# Swaps in a helical minibinder against *Tetrahymena* alpha-tubulin N-acetyltransferase

A phenylalanine on a beta strand, with an isoleucine and an arginine nearby, marked the binding site on the N-acetyltransferase domain of *Tetrahymena thermophila* alpha-tubulin N-acetyltransferase. A 75-residue minibinder addressed this site with two helices. All structures and binding changes described here were predicted by computation, and none was observed experimentally.

Target sequence: MEFNFIINKLVQLDQQGLGVYIPRASRSKVSSQQEQQLGQVLNTMGERSAIAQGLKQVITNYDKVQGTDQRVYIVAEGRTCQGFLKVGQKNLFYRDMMGNIKEIKPLCVLDFYVHESCQRQGYGKLLFEYMIQCEQTSPEKLAYDRPSPKLIAFLKKHYNLVKYIAQNNNFVVFDQYF

Starting binder: GNAEMAAELRAMLDQLLPILQELFAELQEAEDAGDHARAEAVLRRIRPILRIFLRVFRRWERRMRRVERERRRRQ

The predicted pose of the binder on its target:
């Protein structure tokens, strides 16, 4: 997705174009113009993600992440944002095979989108692995909100995450979490 | 704050109420059939869920008491 401004001035990007926006850490330090441009990136990409998922409402935009523990990982180059990955903690009440309820508070993959023009170029893998490293976690210790078939296949292929018990919400928690 | 507590309570209600509704329906079926053993088994599954409700409400109550004490110290 192309914008009328250079993205790496809004979020510090590494040599692969990977960076993270942390709303709590950045709230008081961002200039008015930089904040508006960051908002435009998040709002545009979040709208594209909702359309791609067929959601009735946007779940990621600038306003929705303010005041939360959520982080938005971004891959971008120059004026182009290729994708994002939003994470944050959620309280989940996991139901096991015996019907027992376990209260867990995992870090969750909440929204994950690579622009259609940039797909199959490894940006999804770059985002995910960068997030895992920055969060100092592992793929089996996450919960996944509405994971796409592509994400499920990726987790199986690269991390052997296959078995999970269907829950009465849209979150997937793999058996290896426990 | 208050938004985090409301989200926690909402998550508990959204995820656990449907399970309780299923279990209460199953309890009713067992009672209608006179199946005391099955009714007891269902109650054993209900009880832990009610403990989770109490734990979440107690956590929320302690937080509200802390906020009230801090408000009073500031006068």
């Amino acid at each position: 997705m192309e914008f009328n401004f250079i993205i790496n001035k809004l979020v510090q990007l590494d040599q692969q174009g990977l960076g993270v926006y942390i709303p709590r850490a950045s709230r008081s330090k961002v200039s008015s113009q930089q904040e508006q441009q960051l908002g435009q990136v998040l709002n545009t990409m979040g709208e594209r993600s909702a359309i791609a998922q067929g959601l009735k409402q946007v779940i990621t935009n600038y306003d929705k992440v303010q005041g939360t523990d959520q982080r938005v990982y971004i891959v971008a180059e120059g004026r182009t944002c290729q994708g994002f990955l939003k994470v944050g903690q959620k309280n989940l009440f996991y139901r096991d095979m015996m019907g027992n309820i376990k209260e867990i508070k995992p870090l969750c993959v909440l929204d994950f989108y690579v622009h259609e023009s940039c797909q199959r170029q490894g940006y999804g893998k770059l985002l995910f692995e960068y997030m895992i490293q920055c969060e100092q976690t592992s793929p089996e210790k996450l919960a996944y909100d509405r994971p796409s078939p592509k994400l499920i296949a990726f987790l199986k292929k690269h991390y052997n995450l296959v078995k999970y018990i269907a829950q009465n919400n849209n979150f997937v928690v793999f058996d290896q979490y426990f | 704050g208050n938004a985090e507590m409301a989200a926690e309570l909402r998550a508990m209600l959204d995820q656990l109420l449907p399970i309780l509704q299923e279990l209460f329906a199953e309890l009713q079926e067992a009672e209608d059939a006179g199946d005391h053993a099955r009714a007891e088994a269902v109650l054993r599954r209900i009880r832990p869920i009610l403990r989770i409700f109490l734990r979440v409400f107690r956590r929320w109550e302690r937080r509200m008491r802390r906020v009230e004490r801090e408000r009073r110290r500031r006068q």

Each mutant was built on, and compared with, the best design at that point, termed the parent sequence.

## 1. M5R/R45Q

All told, the M5R/R45Q mutant was predicted to bind the target much more strongly. Binder Arg45, on helix 2, had placed a positive charge near target Arg95, whereas Gln45 hydrogen-bonded to that residue. Replacing repulsion with a hydrogen bond plausibly explained the gain, although the swaps were not tested separately. Position 5, on helix 1, made no lasting contact in either form. Both swaps were carried forward.

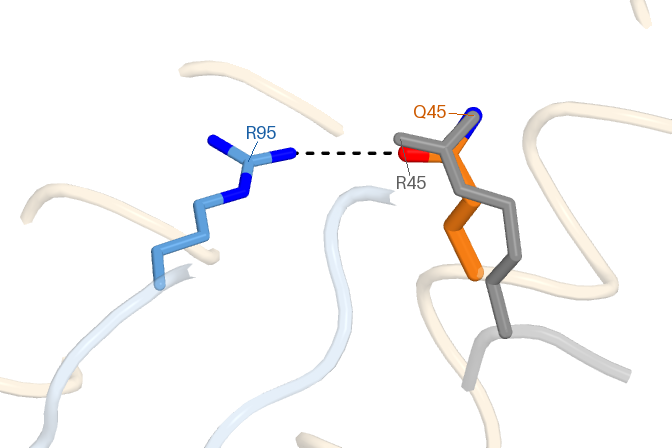
R45Q beside target Arg95, with the old side chain gray, the new one orange and target residues blue. In every panel, a dashed line is a polar contact in that particular model; some don't hold up in repeat predictions, and the text doesn't count them.

## 2. I19M/E22T/Q45D/I52F

With I19M/E22T/Q45D/I52F, predicted binding deteriorated sharply relative to the parent sequence, and no reliable complex emerged. Binder Ile19 had rested against target Arg95 and Asn168, and binder Ile52 against target Phe93 and Ile101. Glu22 and Gln45 had engaged target Arg95 through a salt bridge and a hydrogen bond, respectively. With all these positions altered together, no single cause could be assigned.

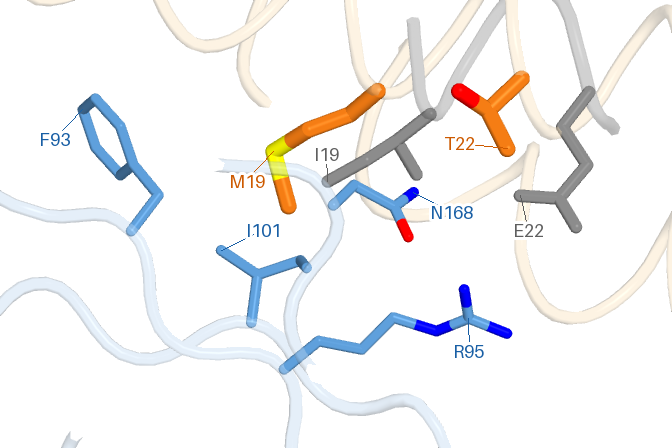
I19M and E22T with target Phe93, Arg95, Ile101 and Asn168.

## 3. M12S/Q15R/Q45D/V56W

As for M12S/Q15R/Q45D/V56W, the binder ended up binding far worse in the model, with no dependable placement. Binder Gln15 had hydrogen-bonded to the backbone of target Asn91 and Phe93, a pairing that suits an amide able to both donate and accept. Arginine only donates. Serine also lacked the reach of binder Met12, which had covered those same target residues. Either change could have contributed, as could Asp45 or the bulky Trp56.

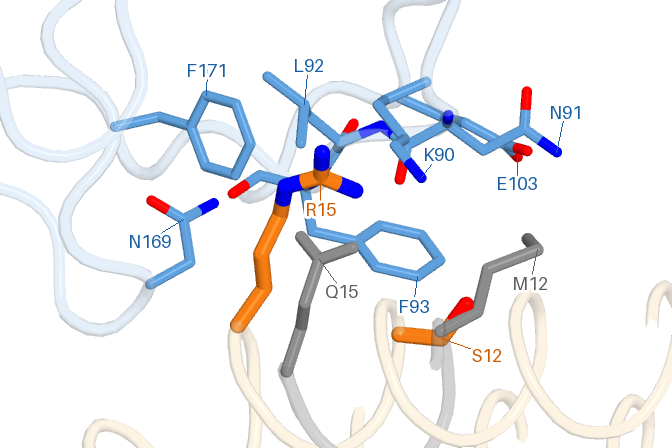
Q15R and M12S, laid onto the earlier pose, near target Asn91, Leu92, Phe93 and Asn169.

## 4. E61R/R63Q

Introduced into the parent sequence, E61R/R63Q produced a predicted gain in binding. Neither helix 2 position held a persistent contact with the target before or after, so contacts did not explain the result. Both swaps were retained.

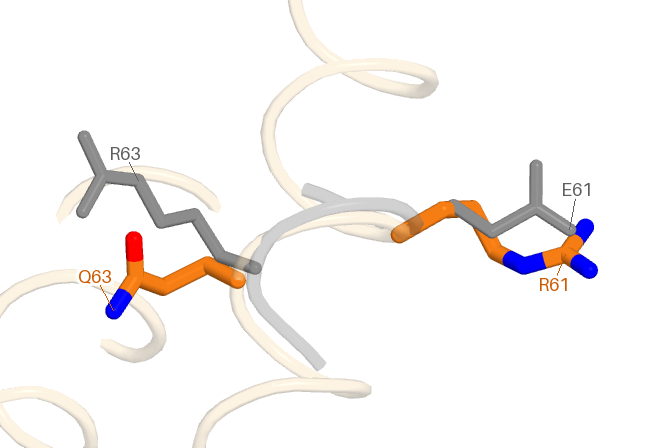
E61R and R63Q, with no target residue close enough to be drawn.

## 5. E4R/E26Q

When E4R/E26Q was introduced, computed binding stayed about the same. Binder Glu4 had only grazed the target loop around Thr68. Arg4 lay against target Gly67 and Thr68 and hydrogen-bonded to the backbone of Gln66 and Gly67, while binder position 26 remained unengaged. The added peripheral contacts brought no evident net benefit, and the parent sequence was kept.

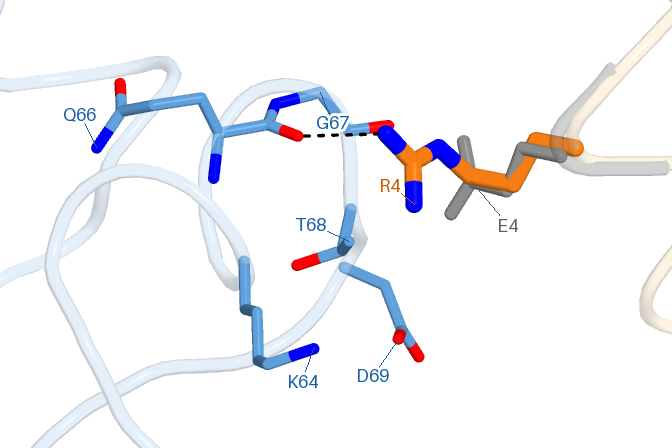
E4R beside the target loop containing Gln66, Gly67 and Thr68.

## 6. M12F/Q15N

As far as predicted binding went, M12F/Q15N was highly detrimental, leaving the binder's position uncertain. Asparagine kept the amide of binder Gln15 but was one methylene shorter, perhaps too short to reach the backbone of target Asn91 and Phe93. A rigid ring may also have fitted those residues less well than the flexible Met12.

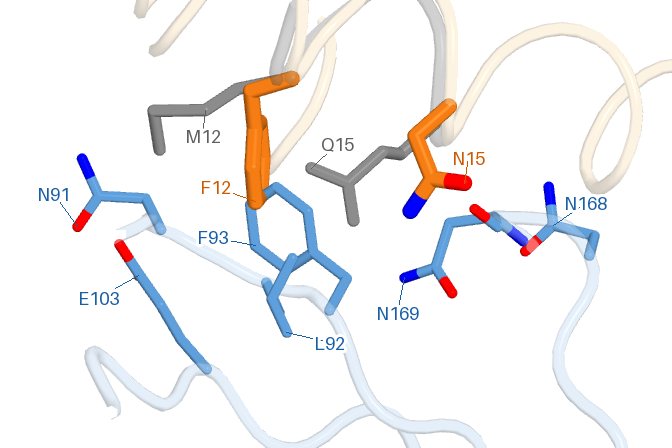
Q15N and M12F, laid onto the earlier pose, near target Asn91, Leu92, Phe93 and Asn169.

## 7. E4R/Q45Y

The E4R/Q45Y mutant was predicted to bind much more weakly and yielded no credible complex. Because E4R had been tolerated alongside E26Q, suspicion fell on Q45Y. A large aromatic side chain may have been unable to reproduce the hydrogen bond from binder Gln45 to target Arg95.

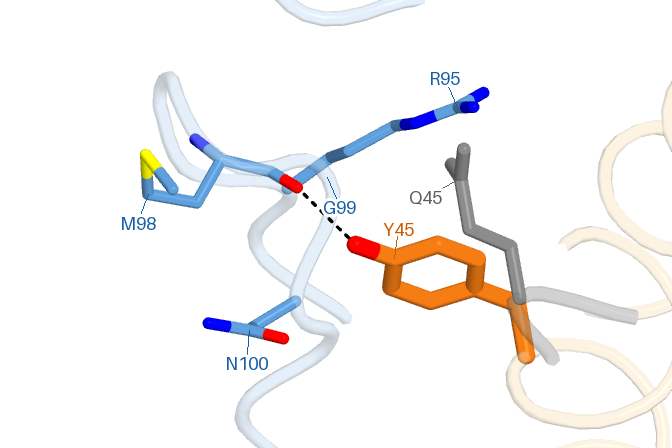
Q45Y with target Arg95, Met98, Gly99 and Asn100.

## 8. I19V/L23M

Under I19V/L23M, modelled binding deteriorated severely, and the binder could not be placed reliably. On helix 1, Ile19 had leaned on target Arg95 and Asn168, while Leu23 had brushed Arg95. Both swaps preserved hydrophobicity, suggesting that side-chain shape mattered at one or both positions.

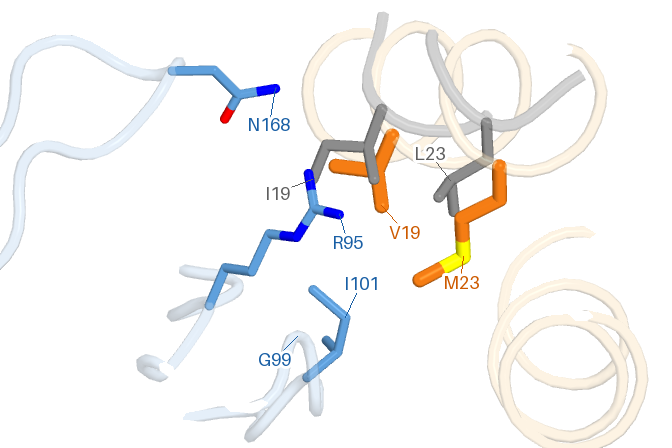
I19V and L23M with target Arg95, Gly99, Ile101 and Asn168.

## 9. E4P/I52L

With E4P/I52L, the binder ended up with worse predicted binding. Binder Ile52 had spanned target Phe93 and Ile101, but the differently branched Leu52 reached only Phe93. Pro4 lost the glancing contact with the target's Thr68 loop and may have disturbed the start of helix 1. A salt bridge gained between binder Glu22 and target Arg95 did not compensate.

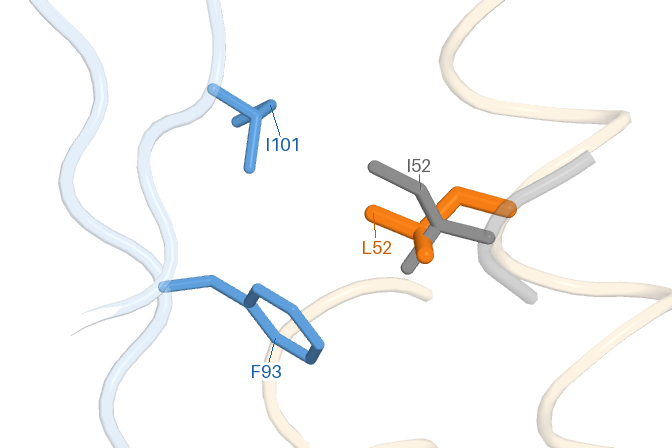
I52L with target Phe93 and Ile101.

## 10. L16F/I19Q

L16F/I19Q produced a large loss in computed binding, without a trustworthy docked structure. Binder Leu16 had sat against target Phe93, where an added ring may have crowded the interface. Gln19 brought a polar group to the spot where Ile19 had met target Arg95 and Asn168, possibly spoiling that fit.

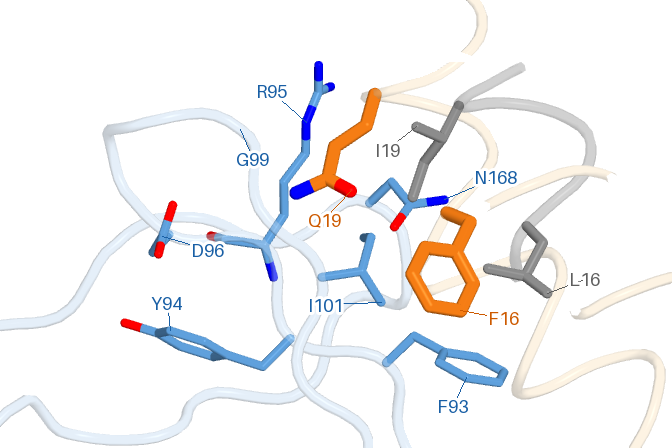
I19Q and L16F, laid onto the earlier pose, near target Phe93, Arg95, Ile101 and Asn168.

## 11. M12Y/Q45E

Once M12Y/Q45E was introduced, predicted binding weakened drastically, and no convincing complex formed. Tyrosine, like phenylalanine earlier, may have been too rigid to replace binder Met12 against target Asn91 and Phe93. Glu45 could in principle have formed a salt bridge with target Arg95, but that charge match did not rescue the mutant.

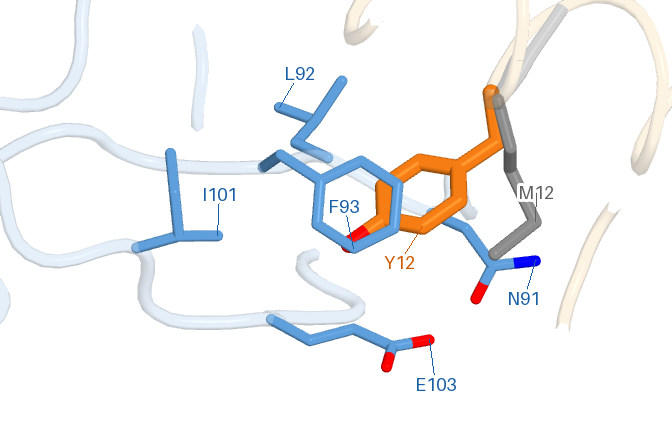
M12Y, laid onto the earlier pose, near target Asn91, Leu92 and Phe93.

## 12. M12Q/Q45R/V56I/Q63R

For modelled binding, M12Q/Q45R/V56I/Q63R was strongly detrimental. Binder Arg45 again set a positive charge near target Arg95, and Gln12 touched target Phe93 but no longer Asn91. Binder Gln15 lost its hydrogen bond to the target Asn91 backbone and its packing with Leu92 and Asn169. These changes probably outweighed the closer contact of binder Ile56 with target Phe93. Position 63 stayed out of contact.

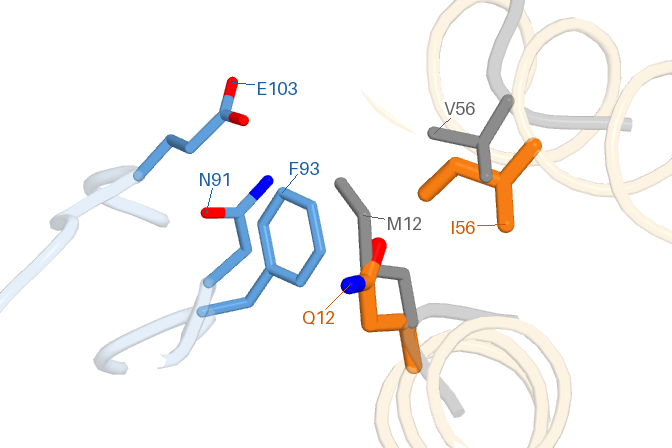
M12Q and V56I with target Asn91, Phe93 and Glu103.

## 13. E4Q/P18F/I49P/I52V

Overall, the E4Q/P18F/I49P/I52V mutant was expected to bind far more weakly. Binder Gln4 and Phe18 settled against target Thr68 and Asn168, respectively, and binder Glu22 and Glu26 gained salt bridges to target Arg95. However, the smaller Val52 kept only the target Phe93 contact. Pro49 still touched target Ile101, but a proline, lacking a backbone NH, may have distorted helix 2.

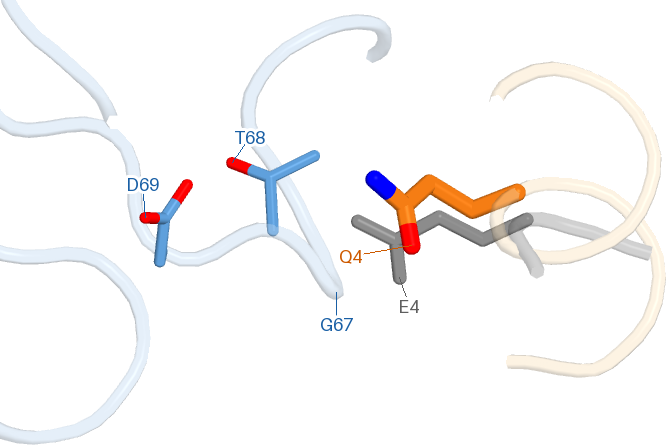
E4Q beside target Gly67, Thr68 and Asp69.

## 14. P18Y/Q45E

For P18Y/Q45E, computed binding deteriorated greatly, and the binding mode was unresolved. Binder Pro18 had only skimmed target Asn168, and Gln45 had hydrogen-bonded to target Arg95. An aromatic residue at 18 and an acid at 45 had each appeared in earlier unfavorable mutants, so either could have been responsible.

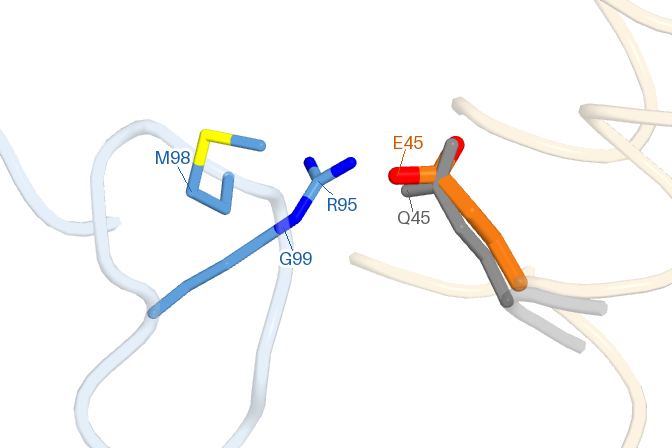
Q45E with target Arg95, Met98 and Gly99.

## 15. A11D/P18A/I49V/L54G

As for A11D/P18A/I49V/L54G, the binder ended up with better predicted binding. The backbone of binder Ala18 hydrogen-bonded to target Asn168, and removing the proline may have regularized helix 1. Binder Val49 preserved the contact with target Ile101, Asp11 lightly touched target Asn91, and position 54 remained unengaged. Elsewhere, binder Ile19 shifted from target Asn168 to Ile101, while binder Glu22 and Leu23 engaged target Arg95. No swap could be credited alone, and all were carried forward.

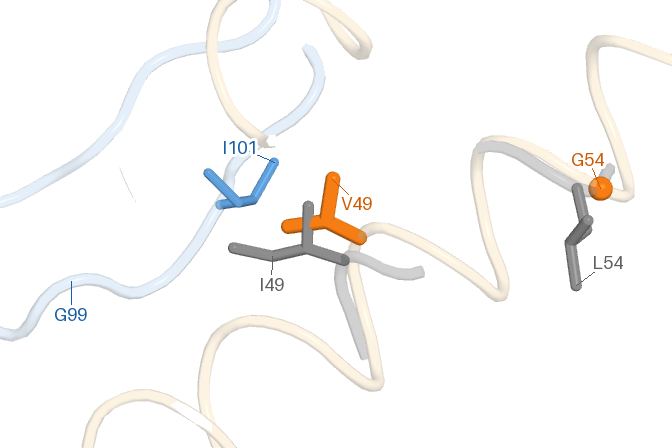
I49V and L54G with target Gly99 and Ile101.

## Final design and preferences of the site

The best design, M5R/A11D/P18A/R45Q/I49V/L54G/E61R/R63Q, had a confidently modelled interface and was predicted to bind far better than the starting binder.

Final sequence: GNAERAAELRDMLDQLLAILQELFAELQEAEDAGDHARAEAVLRQIRPVLRIFGRVFRRWRRQMRRVERERRRRQ

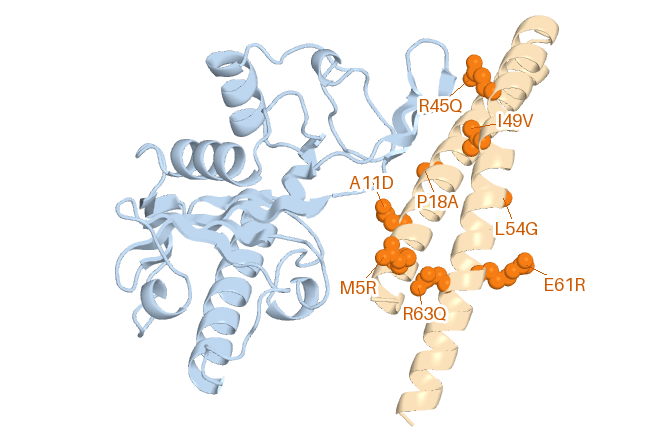
The final complex, with the target pale blue, the binder pale orange and side chains differing from the start as orange spheres.

The predictions favored aliphatic side chains over the target's strands: binder Met12, Leu16 and Ile52 around target Phe93, and binder Ile19 and Val49 on target Ile101. They also favored glutamine at binder position 15, bonding to the backbone of target Asn91 and Phe93, and a small residue at 18 beside target Asn168. Target Arg95 was best met by a neutral glutamine at binder position 45, with Leu23 alongside and salt bridges from Glu22 and Glu26, although such bridges also appeared in poorer mutants.

Since swaps always came in groups, the cautions remained inferences. The predictions disfavored charged residues at binder position 45, aromatic rings at 12, 16, 18, 45 and 52, and proline at 49. Even conservative replacements of Gln15, Ile19 or Ile52 occurred only in mutants with weaker predicted binding.